# Side-chain changes in a minibinder against the SurA PpiC domain

The binder covers a mixed surface on the PpiC domain of the chaperone SurA from *Vibrio vulnificus*: a hydrophobic loop, a glutamine-rich stretch leading into a proline and a glycine, and a cluster of histidine and other aromatic side chains.

Target sequence: VTEVNARHILLKPTVILSDEGAQRELNEFIRRIRAGEATFGELAQQYSQDPGSAAQDGELGYQTPDLYVPEFKHQVETLPVGTISEPFKTVHGWHIVEVLD

Starting binder, 86 residues: QEIILSEKDFWKVMRFINKNFKNIEKLSEEEIEEDFSDDMIRFMILELKDYEENGSAGPPPYTEKDIENIRIFIKILEKVLKRLSQ

Structure prediction before any mutation:
Amino acid sequence: VTEVNARHILLKPTVILSDEGAQRELNEFIRRIRAGEATFGELAQQYSQDPGSAAQDGELGYQTPDLYVPEFKHQVETLPVGTISEPFKTVHGWHIVEVLD
Amino acid sequence: QEIILSEKDFWKVMRFINKNFKNIEKLSEEEIEEDFSDDMIRFMILELKDYEENGSAGPPPYTEKDIENIRIFIKILEKVLKRLSQ
């Protein structure tokens, strides 16, 4: 059984954050991370709406991908280690994800 | 039952939930009472009840420990809210 160690940031569209707004914010997070202006973990702590991982730098721990909802599973199974995904939507909201190993 | 918070208050609530989600033993009733308005506390209760009902706010599904922590969090918030309403 193969397990994947990933981290993610979740933004849920609400009355104060639209679908477009969530995508824009996640793209800005990617830009800041790539530019060295912020770390993935700092942004997860500050902005992630997944309380199960936010305080742990967005880290989900080792999990079998079968536990994840379909698009999240697809991303963690296909992303190269160390690559941050483009924003993608699941039933939980909008994410970016990075496979750590 | 919809509670509308300012953007500032919304993020204050979300960061507080995030900070204490895995560390419920450190939660202080006095801190909640001093730092959060009635509406912010009600919002937190509603959000946590939604997490409990759905079994997670994100991937993966919550463990039984997570669910137990959510229930404790809700009880503490409800206790503080009751005191503030008296």

All structures and effects on binding described here are computed estimates, presumably reasonable, and none has been measured.

Helix 1 of the binder runs from target Ile16, past Tyr47 and Gln49, to Pro51 and Gly52. A binder loop carrying Pro59 and Pro60 meets the cluster around target Tyr68. Each mutant is made from, and compared with, the baseline, meaning the best design so far.

## E7L/A57S

Binder Glu7, in helix 1, grazes target Ile16. Binder Ala57, in a loop, rests on target Pro51 and makes a backbone hydrogen bond to Lys12. If E7L/A57S were made, predicted binding would probably be about the same.

Leu7 still only grazes target Ile16, while Ser57 trades the alanine's contacts for a hydrogen bond to target Asp50. Gains and losses here and elsewhere may cancel. The starting design remains the baseline.

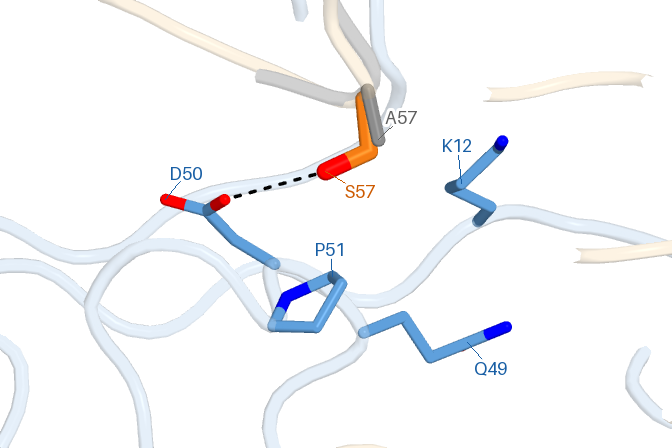
A57S, with the old side chain in gray, the new one in orange, and target Lys12, Gln49, Asp50 and Pro51 in blue. In every panel, a dashed line is a polar contact in that particular model; the text counts only contacts that most of the models share.

## M14Q/F21I

In binder helix 1, Met14 lies against target Gln49, and Phe21 covers target Pro51 and Gly52. If the binder undergoes M14Q/F21I, its complex is predicted to form less readily.

Gln14 still meets target Gln49, but Ile21 reaches only target Pro51. A flat ring may cover the exposed glycine backbone better than a branched chain does, although the added polarity at position 14 could also matter. Neither change is kept.

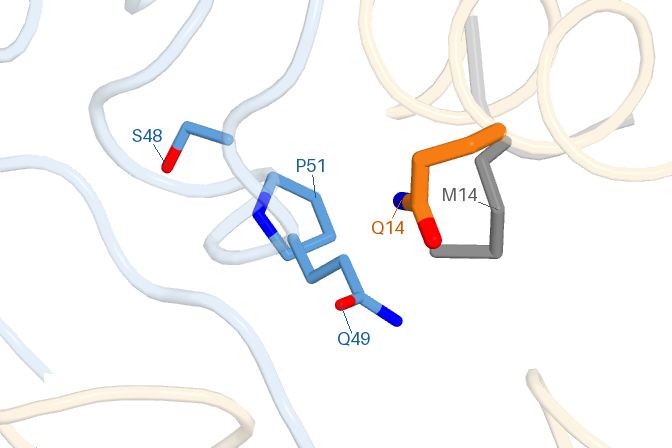
M14Q beside target Ser48, Gln49 and Pro51.

## P60I

Binder loop residue Pro60 contacts target Gln63 and Tyr68. Modelling suggests that P60I slightly enhances recognition of the target.

Ile60 keeps both partners and adds target Leu60. Binder Pro59 now also touches that leucine, while losing target His95. The larger aliphatic side chain probably extends the hydrophobic contact around the loop. This mutant becomes the baseline.

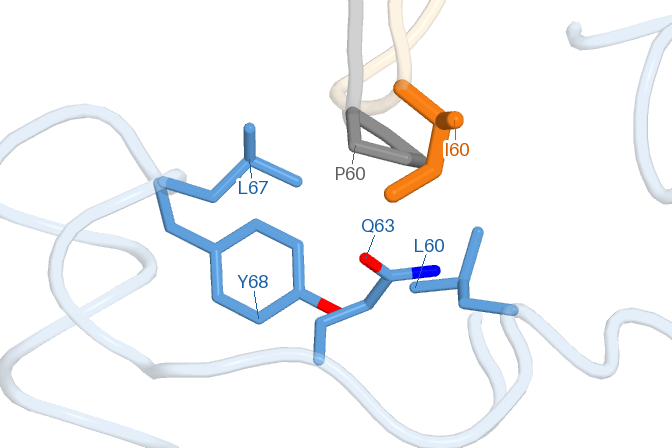
P60I with target Leu60, Gln63, Leu67 and Tyr68.

## R15F/N18T

In binder helix 1, Arg15 lies against target Gln46 and hydrogen-bonds to its backbone. Binder Asn18 bonds to the backbone of target Ser48 and touches Ala54. If R15F/N18T is applied, binding is expected to go down.

Phe15 rests on target Gln45 and Gln46, and Thr18 on target Pro51 and Ala54, but both hydrogen bonds disappear. Packing seems a poor substitute for these polar anchors, though the cost cannot be assigned to either change alone. The baseline stands.

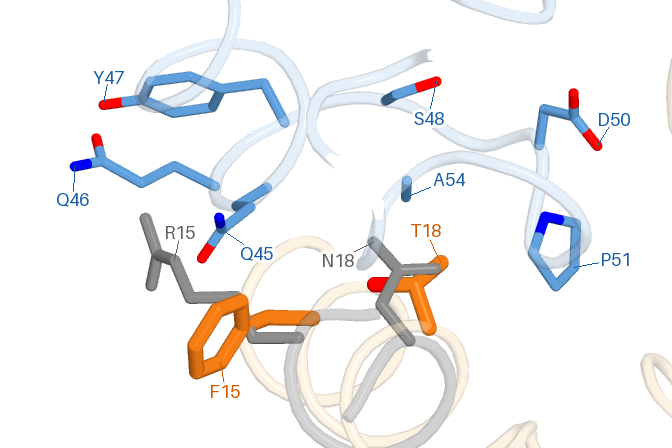
R15F and N18T near target Gln45, Gln46, Ser48, Pro51 and Ala54.

## L5I/F10M

Binder Leu5, in the loop before helix 1, brushes target Ile16. Binder Phe10, within the helix, contacts target Ile16 and Gln49. With L5I/F10M installed, the design is predicted to be a slightly superior binder.

Ile5 remains peripheral, whereas Met10 lies against target Ile16 and Leu17. Binder Ile4 and Trp11 gain contacts with target Val15 and Leu17, respectively, although binder Glu7 now approaches the like-charged target Glu25. Flexible methionine may suit this hydrophobic loop, but its effect is not separated from that of L5I. Both changes enter the baseline.

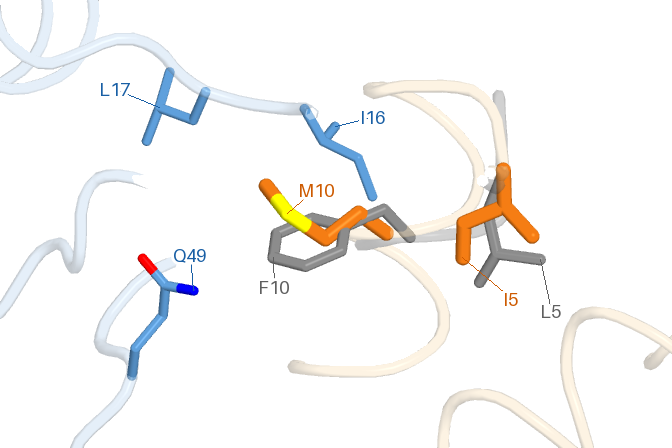
L5I and F10M with target Ile16, Leu17 and Gln49.

## R15K/I70T

Binder Arg15 now simply rests on target Gln46, and binder Ile70, in helix 4, has no persistent partner on the target. If R15K/I70T were made, computed binding would probably be essentially untouched.

Lys15 preserves the contact, Thr70 stays off the interface, and binder Lys22 picks up target Gln56. One long, positive side chain appears able to replace another at position 15. The pair is not carried forward.

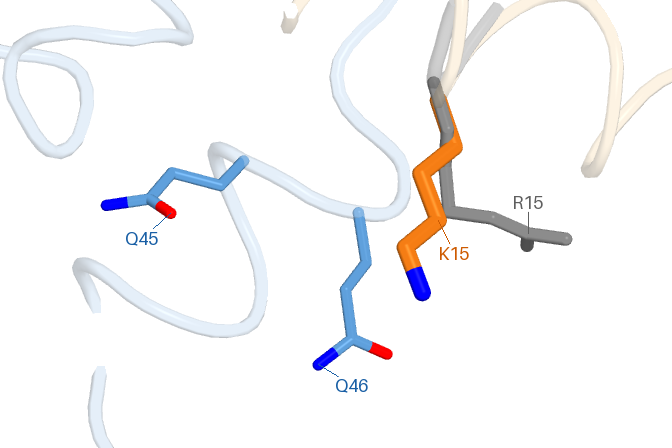
R15K next to target Gln45 and Gln46.

## I5Y

Binder loop residue Ile5 makes only glancing contact with target Ile16. If the binder undergoes I5Y, the complex is expected to form less readily.

Tyr5 is just as marginal, but its neighbors shift. Binder Ile4 moves from target Val15 to Ile16, binder Ile3 takes its place, and binder Met10 loses target Ile16. The bulky ring may therefore act indirectly, by disturbing nearby packing. Ile5 is retained.

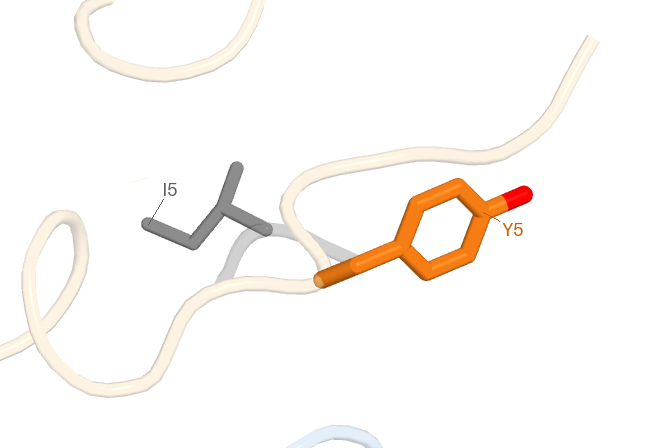
I5Y, with the old binder laid onto the new pose and no target residue near enough to be drawn.

## W11H/E25K

Binder Trp11, in helix 1, sits against target Leu11, Leu17 and Tyr47, while binder loop residue Glu25 makes no lasting contact. Modelling suggests that W11H/E25K hinders recognition of the target.

His11 keeps target Tyr47 but loses both leucines, and Lys25 finds no partner. A smaller, more polar ring probably suits this hydrophobic patch poorly, although an effect of the charge reversal cannot be excluded. The baseline is unchanged.

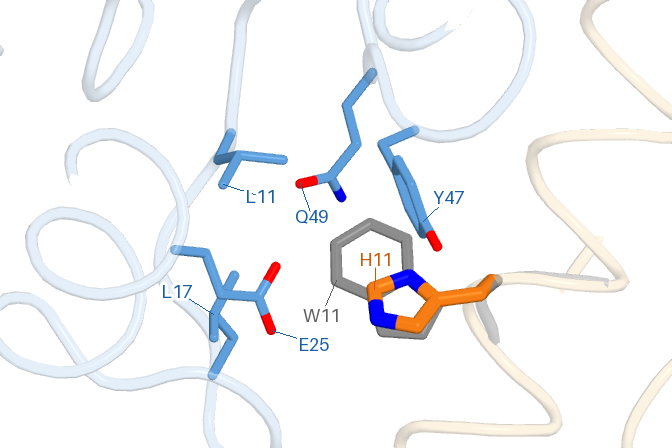
W11H among target Leu11, Leu17 and Tyr47.

## F21W/I60H

Binder Phe21 covers target Pro51 and Gly52, and binder Ile60 contacts target Leu60, Gln63 and Tyr68. If F21W/I60H is applied, predicted binding goes down sharply.

Trp21 keeps both contacts and adds a hydrogen bond to the backbone of target Pro51. His60 retains only target Tyr68. Lost aliphatic packing is a plausible cause, but the larger tryptophan may also unsettle its neighbors, since binder Asn18 loses a bond to the target Gln45 backbone and binder Lys22 leaves target Gly52. Both changes are dropped.

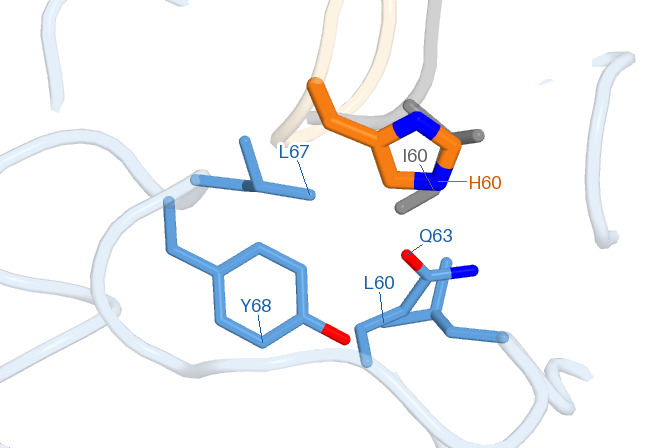
I60H with target Leu60, Gln63, Leu67 and Tyr68.

## K22S

Binder Lys22, in the loop after helix 1, leans on target Gly52. With K22S installed, the design is predicted to be an inferior binder.

Ser22 makes no stable contact with the target, and the distant binder Ile4 loses target Val15. Serine is probably too short to span the gap that lysine's methylene chain bridges. Lys22 stays in the baseline.

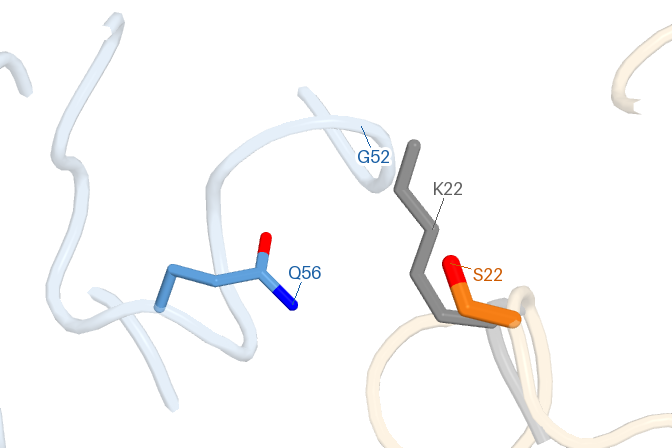
K22S near target Gly52 and Gln56.

## E2I/G58A

Both positions lie in binder loops: Glu2 contacts target Val15, and Gly58 skims target Leu10, Asp50 and His92. If E2I/G58A were made, modelled binding would probably be compromised.

Ile2 scarcely reaches target Val15, while Ala58 meets target Asp50 and makes a backbone hydrogen bond to His92. Binder Glu47 and Asp50 gain salt bridges to target Lys12. However, binder Ile4, Met10 and Asn18 lose their links to target Val15, Leu17 and Gln45, respectively. These mixed contacts do not clearly explain the result, and the mutant is set aside.

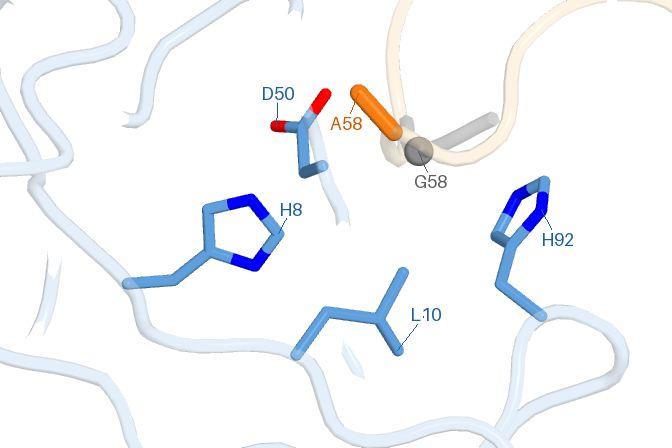
G58A beside target His8, Leu10, Asp50 and His92.

## M10F/P59Q

Binder Met10 lies on target Ile16 and Leu17. Binder Pro59 nestles among target His8, Leu60, Tyr68, Phe72 and His92. If the binder undergoes M10F/P59Q, its complex is predicted to form far less readily.

Phe10 exchanges target Leu17 for Gln49. Gln59 hydrogen-bonds to target His92 and touches Tyr68, Phe72 and His95, but loses His8 and Leu60. Proline's compact, rigid ring probably fits this aromatic pocket better than a flexible amide, though the reversion at position 10 may contribute. Neither change is adopted.

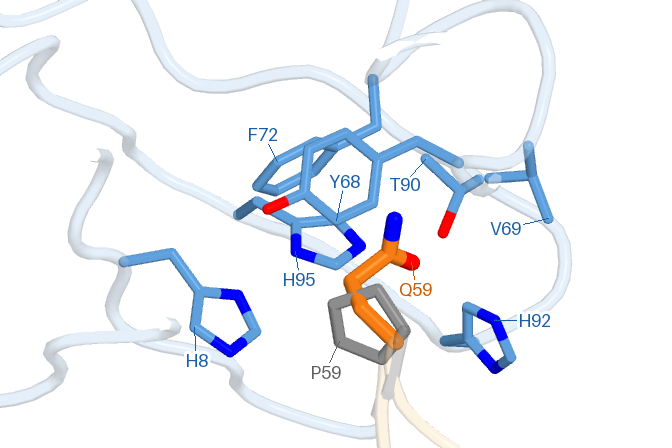
P59Q among target His8, Tyr68, Phe72, His92 and His95.

## W11F/R15K

Binder Trp11 contacts target Leu11, Leu17 and Tyr47, and binder Arg15, a helical turn away, contacts target Gln46. Modelling suggests that W11F/R15K enhances recognition of the target.

Phe11 keeps target Leu11 and Tyr47, and Lys15 keeps target Gln46. No new contact accounts for the gain. R15K made little difference alongside I70T, which hints that a compact, nonpolar ring fits position 11 well, but neither change is tested alone. Both join the baseline.

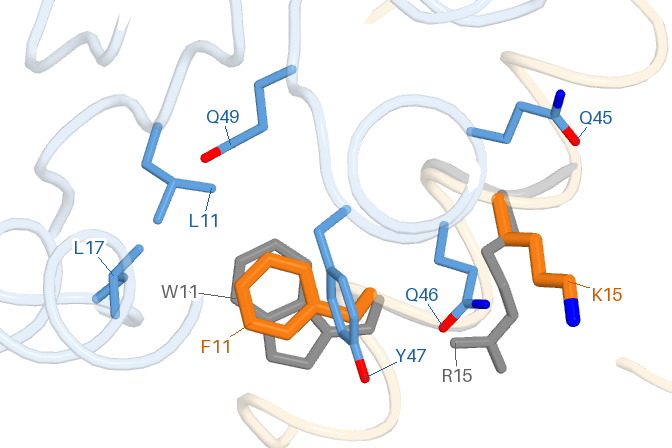
W11F and R15K with target Leu11, Leu17, Gln46 and Tyr47.

## E7L

Binder Glu7, in helix 1, sits close to the negative charge of target Glu25. If E7L is applied, binding is expected to stay roughly flat.

Leu7 removes the like-charge pairing and settles on target Ile16 and Leu17, but binder Met10 loses its own contact with that leucine. The two binder side chains may compete for one patch, leaving no net benefit. Glu7 is retained.

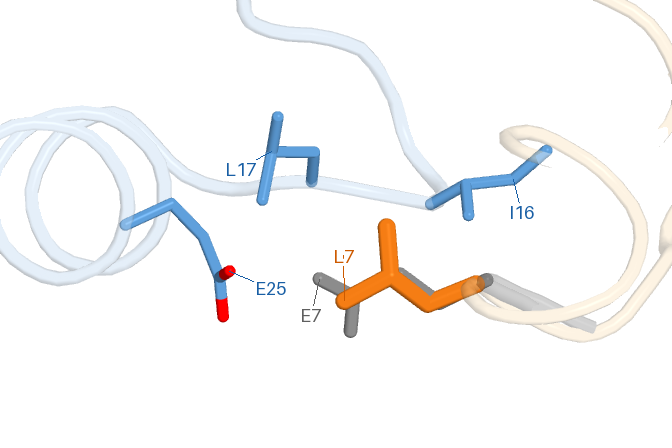
E7L near target Ile16, Leu17 and Glu25.

## L5I/F10M/W11F/R15K/P60I

The best design overall is the W11F/R15K mutant, which also carries P60I and L5I/F10M. It is predicted to be a far better binder than the starting design, and its interface is modelled with confidence.

Final sequence: QEIIISEKDMFKVMKFINKNFKNIEKLSEEEIEEDFSDDMIRFMILELKDYEENGSAGPIPYTEKDIENIRIFIKILEKVLKRLSQ

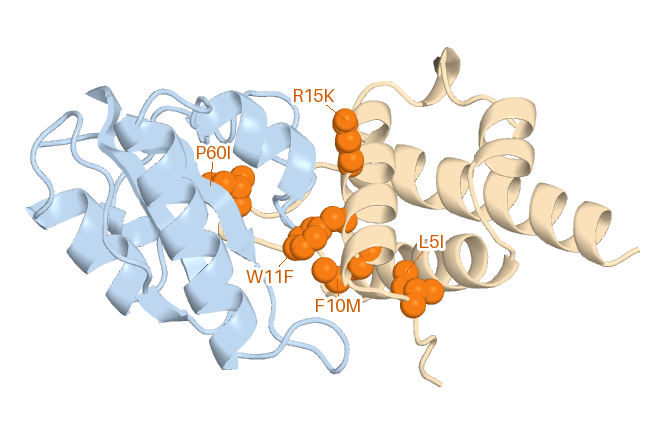
The final complex, with the target in pale blue, the binder in pale orange, and side chains that differ from the start as orange spheres.

The predictions favor a binder that engages this target with both a helix and a loop. In the loop, they favor proline at position 59 for the pocket lined by target His8, Tyr68, Phe72 and His92, followed by an aliphatic residue such as isoleucine that reaches target Leu60.

Along the helix, they favor nonpolar side chains, here Met10 and Phe11, against target Leu11, Ile16, Leu17 and Tyr47. The preferred design also keeps Met14 on target Gln49, a long positive residue at position 15 beside target Gln46, and Asn18 hydrogen-bonded to the backbone of target Gln45 and Ser48. Binder Phe21 covers target Pro51 and Gly52, and the long binder Lys22 also reaches that glycine.

The predictions disfavor tyrosine at binder position 5 and serine at 22. Less certainly, because the evidence comes from paired changes, they argue against polar replacements at 11, 14, 59 and 60, and against giving up the hydrogen bonds of Asn18. An added hydrogen bond or salt bridge brings no predicted benefit in the mutants that also lose established packing.